User: The target is a DUF4325 domain-containing protein from Pseudomonadota: MNSQQPKDKQLSVADDFSPFPAGRFHDDGEFNGTRFREDFLVPALQALEPAGHLIVTFEGVAGLGSSFLDEAFGGLVRVDGYSKERLDECLEISAGADHELDDFVELALRYIQRAAEG

The starting antibody Fv, with heavy (HC) and light (LC) chains each numbered sequentially, is: VH: EVQLLESGGGVVQPGGSLRLSCAASGFVFPLFNMNWVRQAPGRGLEWVSAINHDGSRTYYADSVKGRFTISRDNSKNTLYLQMNSLRAEDTAVYYCAKGRGYSEDGYIPADFKYWGQGTLVTVSS VL: DIVMTQSPLSLPVTPGEPASISCRSSQSLLASDGYNYLDWYLQKPGQSPQLLIYLAFVRASGVPDRFSGSGSGTDFTLKISRVEAEDVGVYYCMQSIDSTVTFGQGTRLEIK

Computed backbone of the complex, before any changes:
């Protein structure tokens, strides 16, 4: 799969949003999962050109809580109505060079899958 | 890849005008504040101007207020700097810089992770 | 405007040795969210500036861990645990706590 194209858009959780994302809802702090989804993920997905990909990198974050990941990524399916099939076509989640973050990438993908199942 | 490409620099006489452009790609431009930073030859960095993600708020260093106008066209992914009444001290390399996304606290997040290569403006008589 | 003052302005260093650069602001950079809005940048010869540290202590992605930032309020420090030849350039601190942005005057790091 060709993952780097001129139509691709980059989004960095650490550098574009916060190196300390936490929580699920707005009452949990400014850099919560709902805000990341609503203000960054959904608008970025809507702005993609045909055949373009949104590449979301976790590189640089201090840590990623399960509530943040579930609300940000599982919420794409539960709240915003994206299908897993569409997300598989247009969304790439990356740990960059920081392989310690690979588990968070897997967890984010698992939350998308779980939301699609249920 | 995030890329910023400045253009529009050149040589102009004092009192003249120039318009700089910055073409952005590789990120969702309308989500981010954008900035101009300049560097006179052999000198340090000086912030010039910022514009928020939707263009509703603009900010200027005192040295350029009333003479420079920052703007953006989100449909073209382009940042602009209109420079009027140019002076010799405006001679510098002008950089386009990508800021961090919107903050509800009213701060203009800077954290310039991405910079263009710069475009040279020379104001000489 | 908030004045940013760096020390020293010129810093010759032997390769492999540590280096430290100080930055002082005329007003507190500590925001109500508990973070200090202080960045460090490196401009290598002939290049655009690059972000090293933001929020006083957070390394930007891709920046080697020999770089670290510390401090709070008005006094901040950038440390390089072991200077390498590629670290040569001019280092700038920068504040972005309010609607204007100001840089320090720069610290030139050289290999002696």
């Amino acid at each position: 799969m060709n993952s780097q194209q001129p139509k691709d858009k980059q989004l960095s959780v650490a550098d574009d949003f916060s190196p300390f994302p936490a929580g699920r809802f707005h009452d949990d702090g400014e850099f919560n999962g709902t805000r990341f989804r609503e203000d960054f993920l959904v608008p970025a997905l809507q702005a993609l050109e045909p055949a373009g990909h949104l590449i979301v990198t976790f590189e640089g974050v201090a840590g990623l809580g399960s509530s943040f990941l579930d609300e940000a990524f599982g919420g794409l399916v539960r709240v915003d109505g994206y299908s897993k099939e569409r997300l598989d076509e247009c969304l790439e989640i990356s740990a960059g060079a920081d392989h310690e973050l690979d588990d968070f990438v897997e967890l984010a993908l698992r939350y998308i899958q779980r939301a699609a199942e249920g | 890849e995030v890329q910023l490409l400045e253009s529009g620099g050149g040589v102009v006489q004092p009192g003249g005008s120039l318009r700089l452009s910055c073409a952005a790609s590789g990120f969702v431009f309308p989500l981010f504040n954008m900035n101009w930073v300049r560097q006179a030859p052999g000198r340090g960095l000086e912030w010039v101007s910022a514009i928020n993600h939707d263009g509703s708020r603009t900010y200027y260093a005192d040295s350029v207020k009333g003479r420079f106008t920052i703007s953006r066209d989100n449909s073209k992914n382009t940042l602009y700097l209109q420079m009027n009444s140019l002076r010799a001290e405006d001679t510098a390399v002008y950089y386009c810089a990508k800021g961090r996304g919107y903050s509800e606290d009213g701060y203009i997040p800077a954290d310039f992770k991405y910079w263009g290569q710069g475009t040279l403006v020379t104001v000489s008589s | 405007d908030i004045v940013m003052t760096q020390s020293p302005l010129s810093l010759p260093v032997t390769p492999g040795e540590p280096a430290s650069i100080s930055c002082r602001s005329s007003q507190s950079l500590l925001a109500s969210d508990g973070y200090n809005y202080l960045d460090w940048y490196l401009q290598k010869p002939g290049q655009s500036p690059q972000l090293l540290i933001y929020l006083a202590f957070v390394r930007a992605s891709g920046v080697p861990d020999r770089f670290s930032g510390s401090g709070s309020g008005t006094d901040f420090t950038l440390k390089i645990s072991r200077v390498e030849a590629e670290d040569v350039g001019v280092y700038y601190c920068m504040q972005s706590i309010d609607s204007t942005v100001t840089f320090g005057q720069g610290t030139r790091l050289e290999i002696k």

Advisor: All structures here are modelled, and binding effects are predicted from them rather than measured.

User: What does HC Gly26Gln/Phe32Asn do?

Advisor: Predicted affinity is far lower than for the starting design, which remains the reference. In CDR-H1, Gly26 makes a backbone hydrogen bond with target Gln10, and Phe32 rests against target Asp16. The mutant cannot be placed reliably, so neither substitution can be singled out.

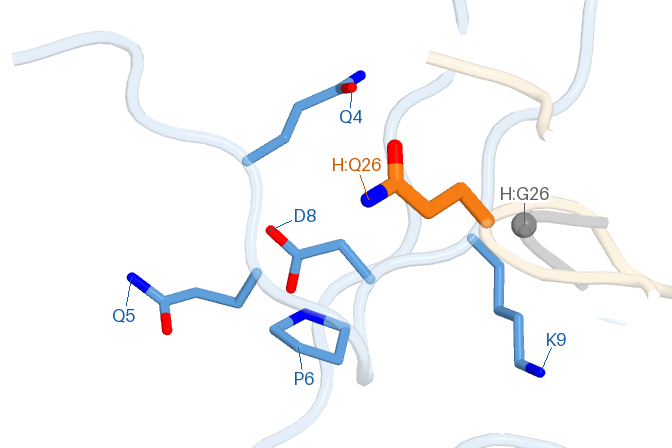
HC Gly26Gln near target Gln4, Asp8 and Lys9, with old side chains gray, new ones orange and target residues blue. Each close-up shows one of several predicted models, with close polar atoms joined by dashes; a bond that most other predictions lack is treated as absent in the text.

User: And HC Gly101Asn/Tyr102Asn with LC Ala60Tyr/Ser61Arg?

Advisor: This mutant has lower predicted affinity and is dropped. In CDR-L2, Tyr60 leans on target Asp15 and Arg61 forms a salt bridge to it, but HC Lys113 loses its own. In CDR-H3, Asn102 only grazes the target, and Asn101 lacks glycine's backbone hydrogen bond to target Asp16. The losses may outweigh the gains.

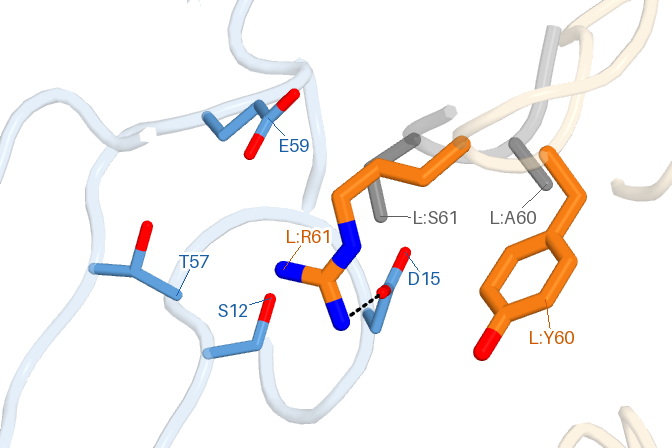
LC Ala60Tyr/Ser61Arg beside target Asp15 and Glu59.

User: What about HC Phe27Asp/Arg100Gln with LC Phe57Leu/Ala60Arg?

Advisor: Predicted affinity falls steeply, and the reference stays. HC Phe27 and LC Ala60 only skim the target, whereas HC Arg100 lies against target Asp16 and LC Phe57 against target Phe20. Giving up a positive charge and an aromatic contact could hurt, but no dependable binding position emerges to show this.

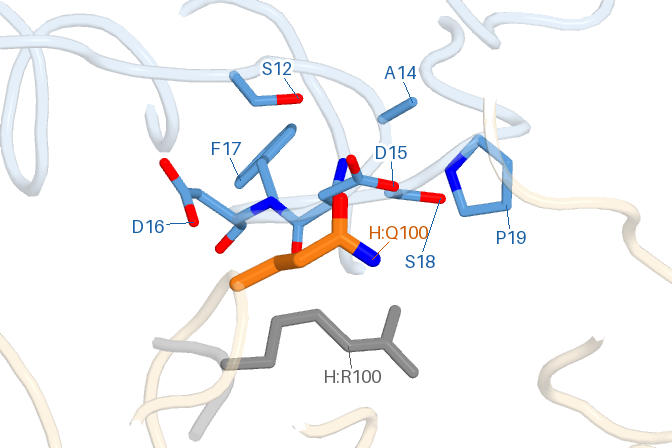
HC Arg100Gln, overlaid on the reference pose, near target Asp15, Asp16 and Phe17.

User: How does HC Phe32Val/Ser103Thr fare?

Advisor: It is set aside, with much lower predicted affinity. Valine shortens the side chain meeting target Asp16, and threonine adds a branch where serine brushes target Glu30. The mutant's placement is too uncertain to explain the drop.

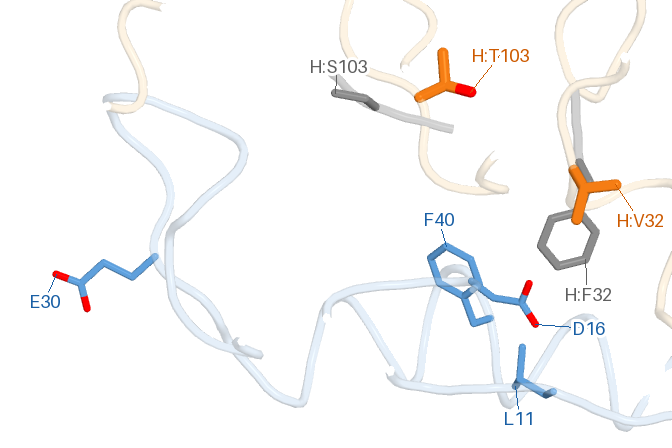
HC Phe32Val/Ser103Thr with target Leu11, Asp16, Glu30 and Phe40.

User: What happens with HC Asp111Arg?

Advisor: Predicted affinity is far lower, so the reference is unchanged. Asp111 in CDR-H3 has no lasting target contact, and the mutant has no reliable placement, so contacts don't explain the cost of this charge reversal.

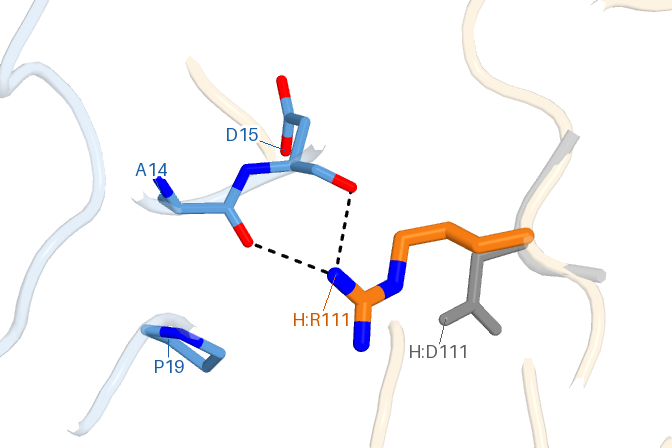
HC Asp111Arg near target Ala14, Asp15 and Pro19.

User: And HC Pro30Phe?

Advisor: Predicted affinity is higher, making this the new reference. Proline at this CDR-H1 position makes no persistent contact, while phenylalanine reaches Pro43 and Ala47 on a target helix. Covering those nonpolar side chains with a large ring probably explains the gain.

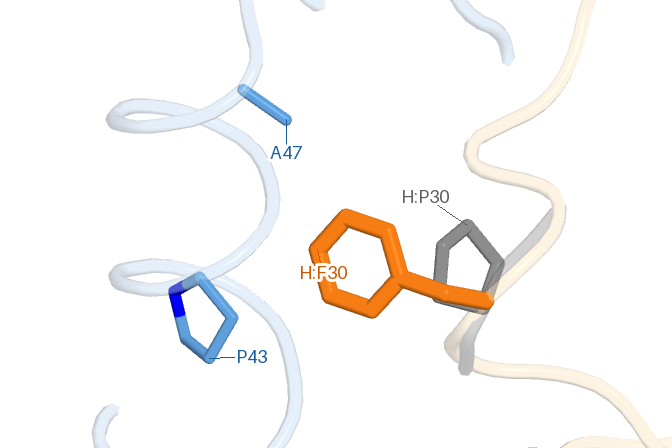
HC Pro30Phe beside target Pro43 and Ala47.

User: What does LC Leu55Val/Ser61Arg do?

Advisor: It gives lower predicted affinity and is not kept. Shorter Val55 loses leucine's contact with target Pro19 and only grazes target Phe20. Arg61 replaces serine's hydrogen bond to target Asp15 with salt bridges to Asp15 and Glu59, but HC Lys113 again loses its bridge. The two positive side chains may compete for Asp15.

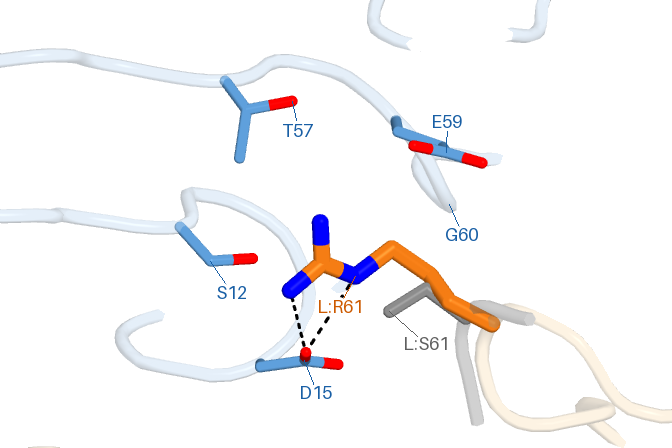
LC Ser61Arg near target Asp15, Glu59 and Gly60.

User: What about HC Asp111Arg now that HC Phe30 is present?

Advisor: Once more predicted affinity is much lower, and the reference holds. Arg111 hydrogen-bonds to the backbone of target Asp15, but HC Gly101 loses its bond to target Asp16, and HC Val2 leaves target Gln10. Accommodating arginine may distort CDR-H3.

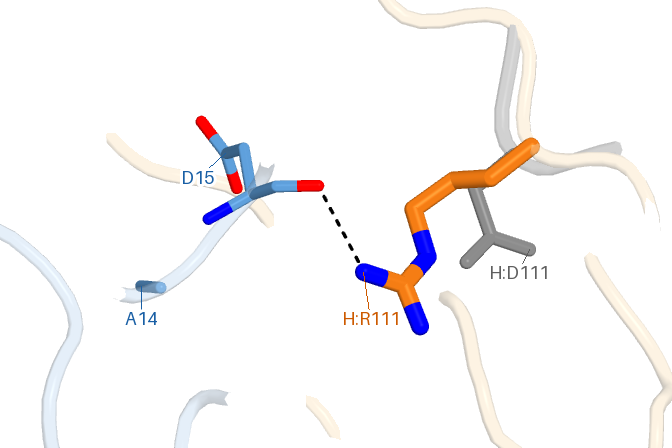
HC Asp111Arg beside target Ala14 and Asp15.

User: And HC Pro109Gly/Asp111Arg?

Advisor: The pair has higher predicted affinity and becomes the reference. Arg111 both bonds to the backbone of target Asp15 and nestles against that residue, LC Tyr54 and Ser61 gain contacts there, and HC Gly101 keeps its bond. Pro109Gly is the only difference from the previous mutant, yet neither proline nor glycine steadily touches the target. Glycine's flexibility presumably lets the loop fit arginine.

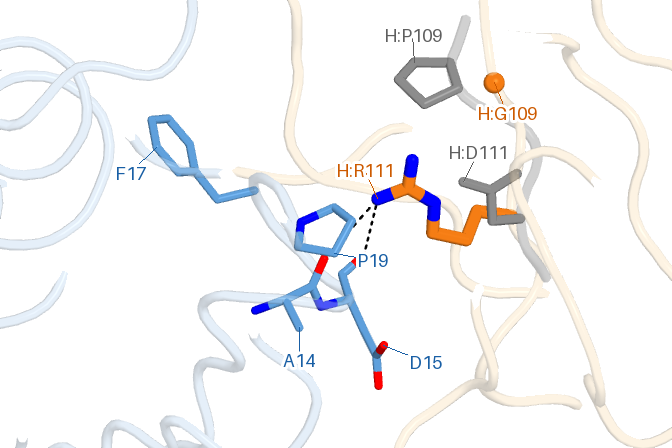
HC Pro109Gly/Asp111Arg near target Ala14, Asp15, Phe17 and Pro19.

User: How about HC Gly26Asp/Arg100Gln/Asp105Ser with LC Tyr54Ala?

Advisor: Predicted affinity comes out lower, leaving the reference in place. Asp26 keeps the backbone bond to target Gln10, Gln100 stays peripheral, and Ser105 removes a negative charge near target Glu30. Ala54, however, loses the framework tyrosine's hydrogen bonds to target Ala14 and Asp15 and its contact with Pro19, while LC Ser61 stops bonding to Asp15. Losing tyrosine is the likeliest cause, though it is not isolated.

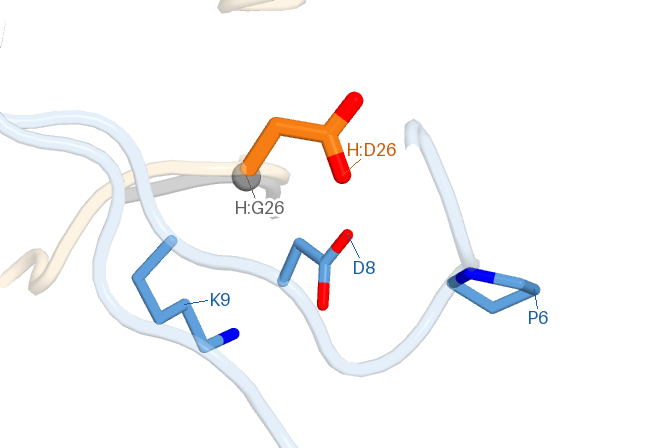
HC Gly26Asp near target Pro6, Asp8 and Lys9.

User: And HC Arg100Lys/Asp105Ser/Ile108Val with LC Tyr37Gln?

Advisor: With higher predicted affinity, this takes over as the reference. Lys100 keeps a positive charge loosely near target Asp15 and Asp16, and HC 108 and LC 37 have no steady target contact before or after. Ser105 plausibly relieves repulsion from target Glu30, but it also appears in the previous mutant, and its own contribution is unknown.

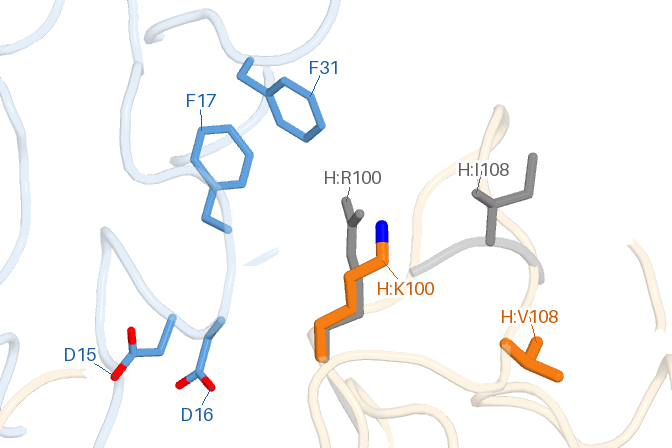
HC Arg100Lys/Ile108Val near target Asp15, Asp16, Phe17 and Phe31.

User: What does HC Phe32Ile/Tyr102Arg do?

Advisor: Predicted affinity is about the same, so the reference stays. Ile32 preserves the contact with target Asp16. Where Tyr102 lies against target Asp39, arginine also bonds to its backbone and reaches Phe40. Offsetting this, perhaps, the HC N-terminus loses contacts and LC Asp33 approaches like-charged target Glu30.

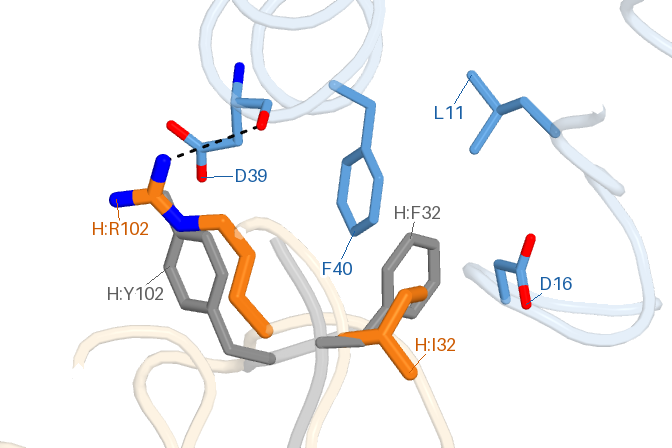
HC Phe32Ile/Tyr102Arg with target Leu11, Asp16, Asp39 and Phe40.

User: And HC Phe32Ile/Tyr102Arg/Ala110Gly with LC Ser61Ala?

Advisor: Here predicted affinity is higher, and all four substitutions enter the reference. Ile32 still meets target Asp16, and Arg102 lies along target Asp39 and Phe40. Ala61 still touches target Glu59 but gives up serine's hydrogen bonds to Asp15, while HC Arg111 and LC Tyr54 also lose backbone bonds. Comparison with the previous mutant points to Ala110Gly, Ser61Ala or both, though contacts don't explain the gain. Gly110, without steady target contact, may loosen CDR-H3.

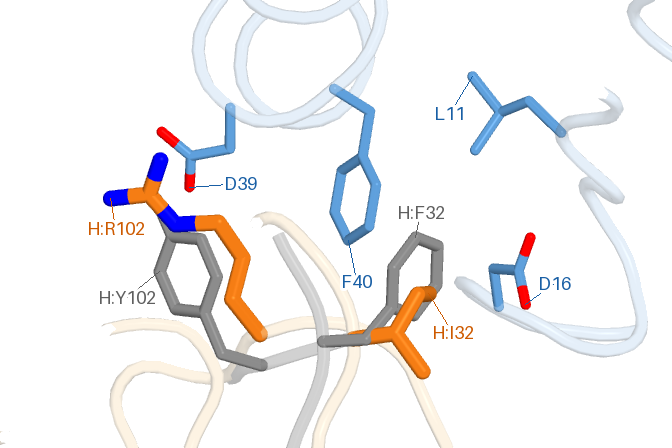
HC Phe32Ile/Tyr102Arg near target Asp16, Asp39 and Phe40.

User: What about HC Phe30Ile/Leu31Phe/Arg102Tyr/Ser103Lys?

Advisor: Far lower predicted affinity rules it out. In the reference, Phe30 covers target Pro43 and Ala47, Leu31 meets target Phe40, Arg102 spans Asp39 and Phe40, and Ser103 skims target Glu30. Reshaping so much against one helix may spoil the fit, but the mutant's position is too uncertain to tell.

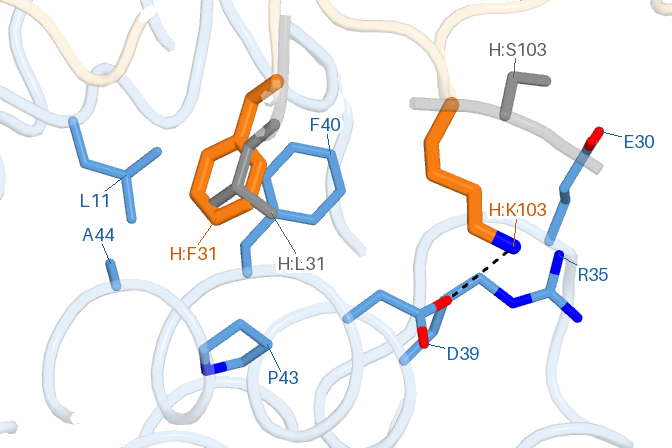
HC Leu31Phe/Ser103Lys near target Glu30, Asp39, Phe40 and Pro43.

User: And HC Ser103Arg?

Advisor: Predicted affinity is essentially unchanged, and serine stays. Serine only brushes target Glu30, whereas arginine bonds to the backbone of target Asp16 and Phe17 and rests on target Phe31. The cost of immobilizing and desolvating arginine may cancel these gains.

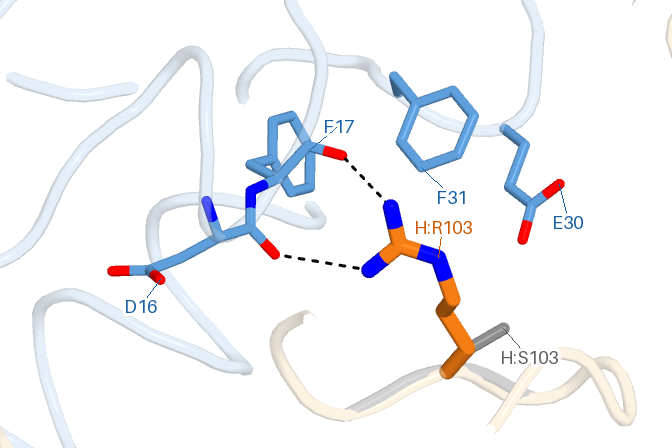
HC Ser103Arg among target Asp16, Phe17, Glu30 and Phe31.

User: Which design is best overall, and what does this target want?

Advisor: The best carries HC Pro30Phe/Phe32Ile/Arg100Lys/Tyr102Arg/Asp105Ser/Ile108Val/Pro109Gly/Ala110Gly/Asp111Arg and LC Tyr37Gln/Ser61Ala. Its interface is confidently modelled, and its predicted affinity is far higher than at the start: VH: EVQLLESGGGVVQPGGSLRLSCAASGFVFFLINMNWVRQAPGRGLEWVSAINHDGSRTYYADSVKGRFTISRDNSKNTLYLQMNSLRAEDTAVYYCAKGKGRSESGYVGGRFKYWGQGTLVTVSS VL: DIVMTQSPLSLPVTPGEPASISCRSSQSLLASDGYNQLDWYLQKPGQSPQLLIYLAFVRAAGVPDRFSGSGSGTDFTLKISRVEAEDVGVYYCMQSIDSTVTFGQGTRLEIK

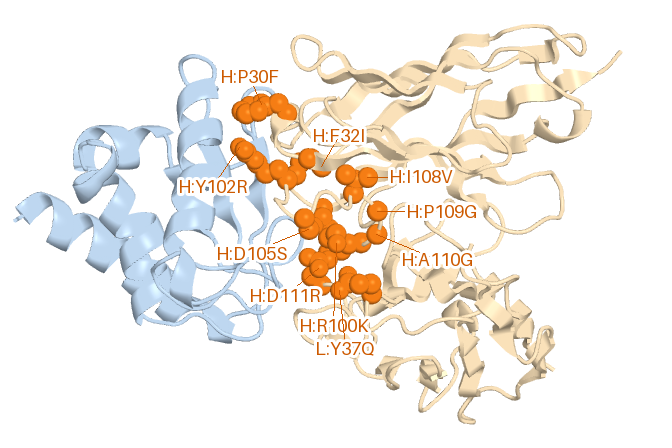
The final complex, with target pale blue, binder pale orange and substituted side chains as orange spheres.

The predictions favor nonpolar cover on two patches. HC Phe30, Leu31 and Val28 meet the target helix from Phe40 to Ala47, with the clearest evidence for the ring at HC 30. LC Tyr35, Tyr54, Leu55, Phe57 and Val58 surround target Pro19 and Phe20.

At acidic target Asp15 and Asp16, they favor positive side chains at HC 98, 111 and 113, with Arg111 helping only alongside Gly109. HC Gly26 and Gly101 supply backbone hydrogen bonds, HC Glu104 pairs with target Arg35, and HC 32 accepts phenylalanine or isoleucine.

They argue against trimming LC Tyr54 or Leu55, replacing HC Gly101, putting asparagine or valine at HC 32, or placing arginine at LC 61, although these changes appear only in combinations. Extra contacts alone do not ensure higher predicted affinity.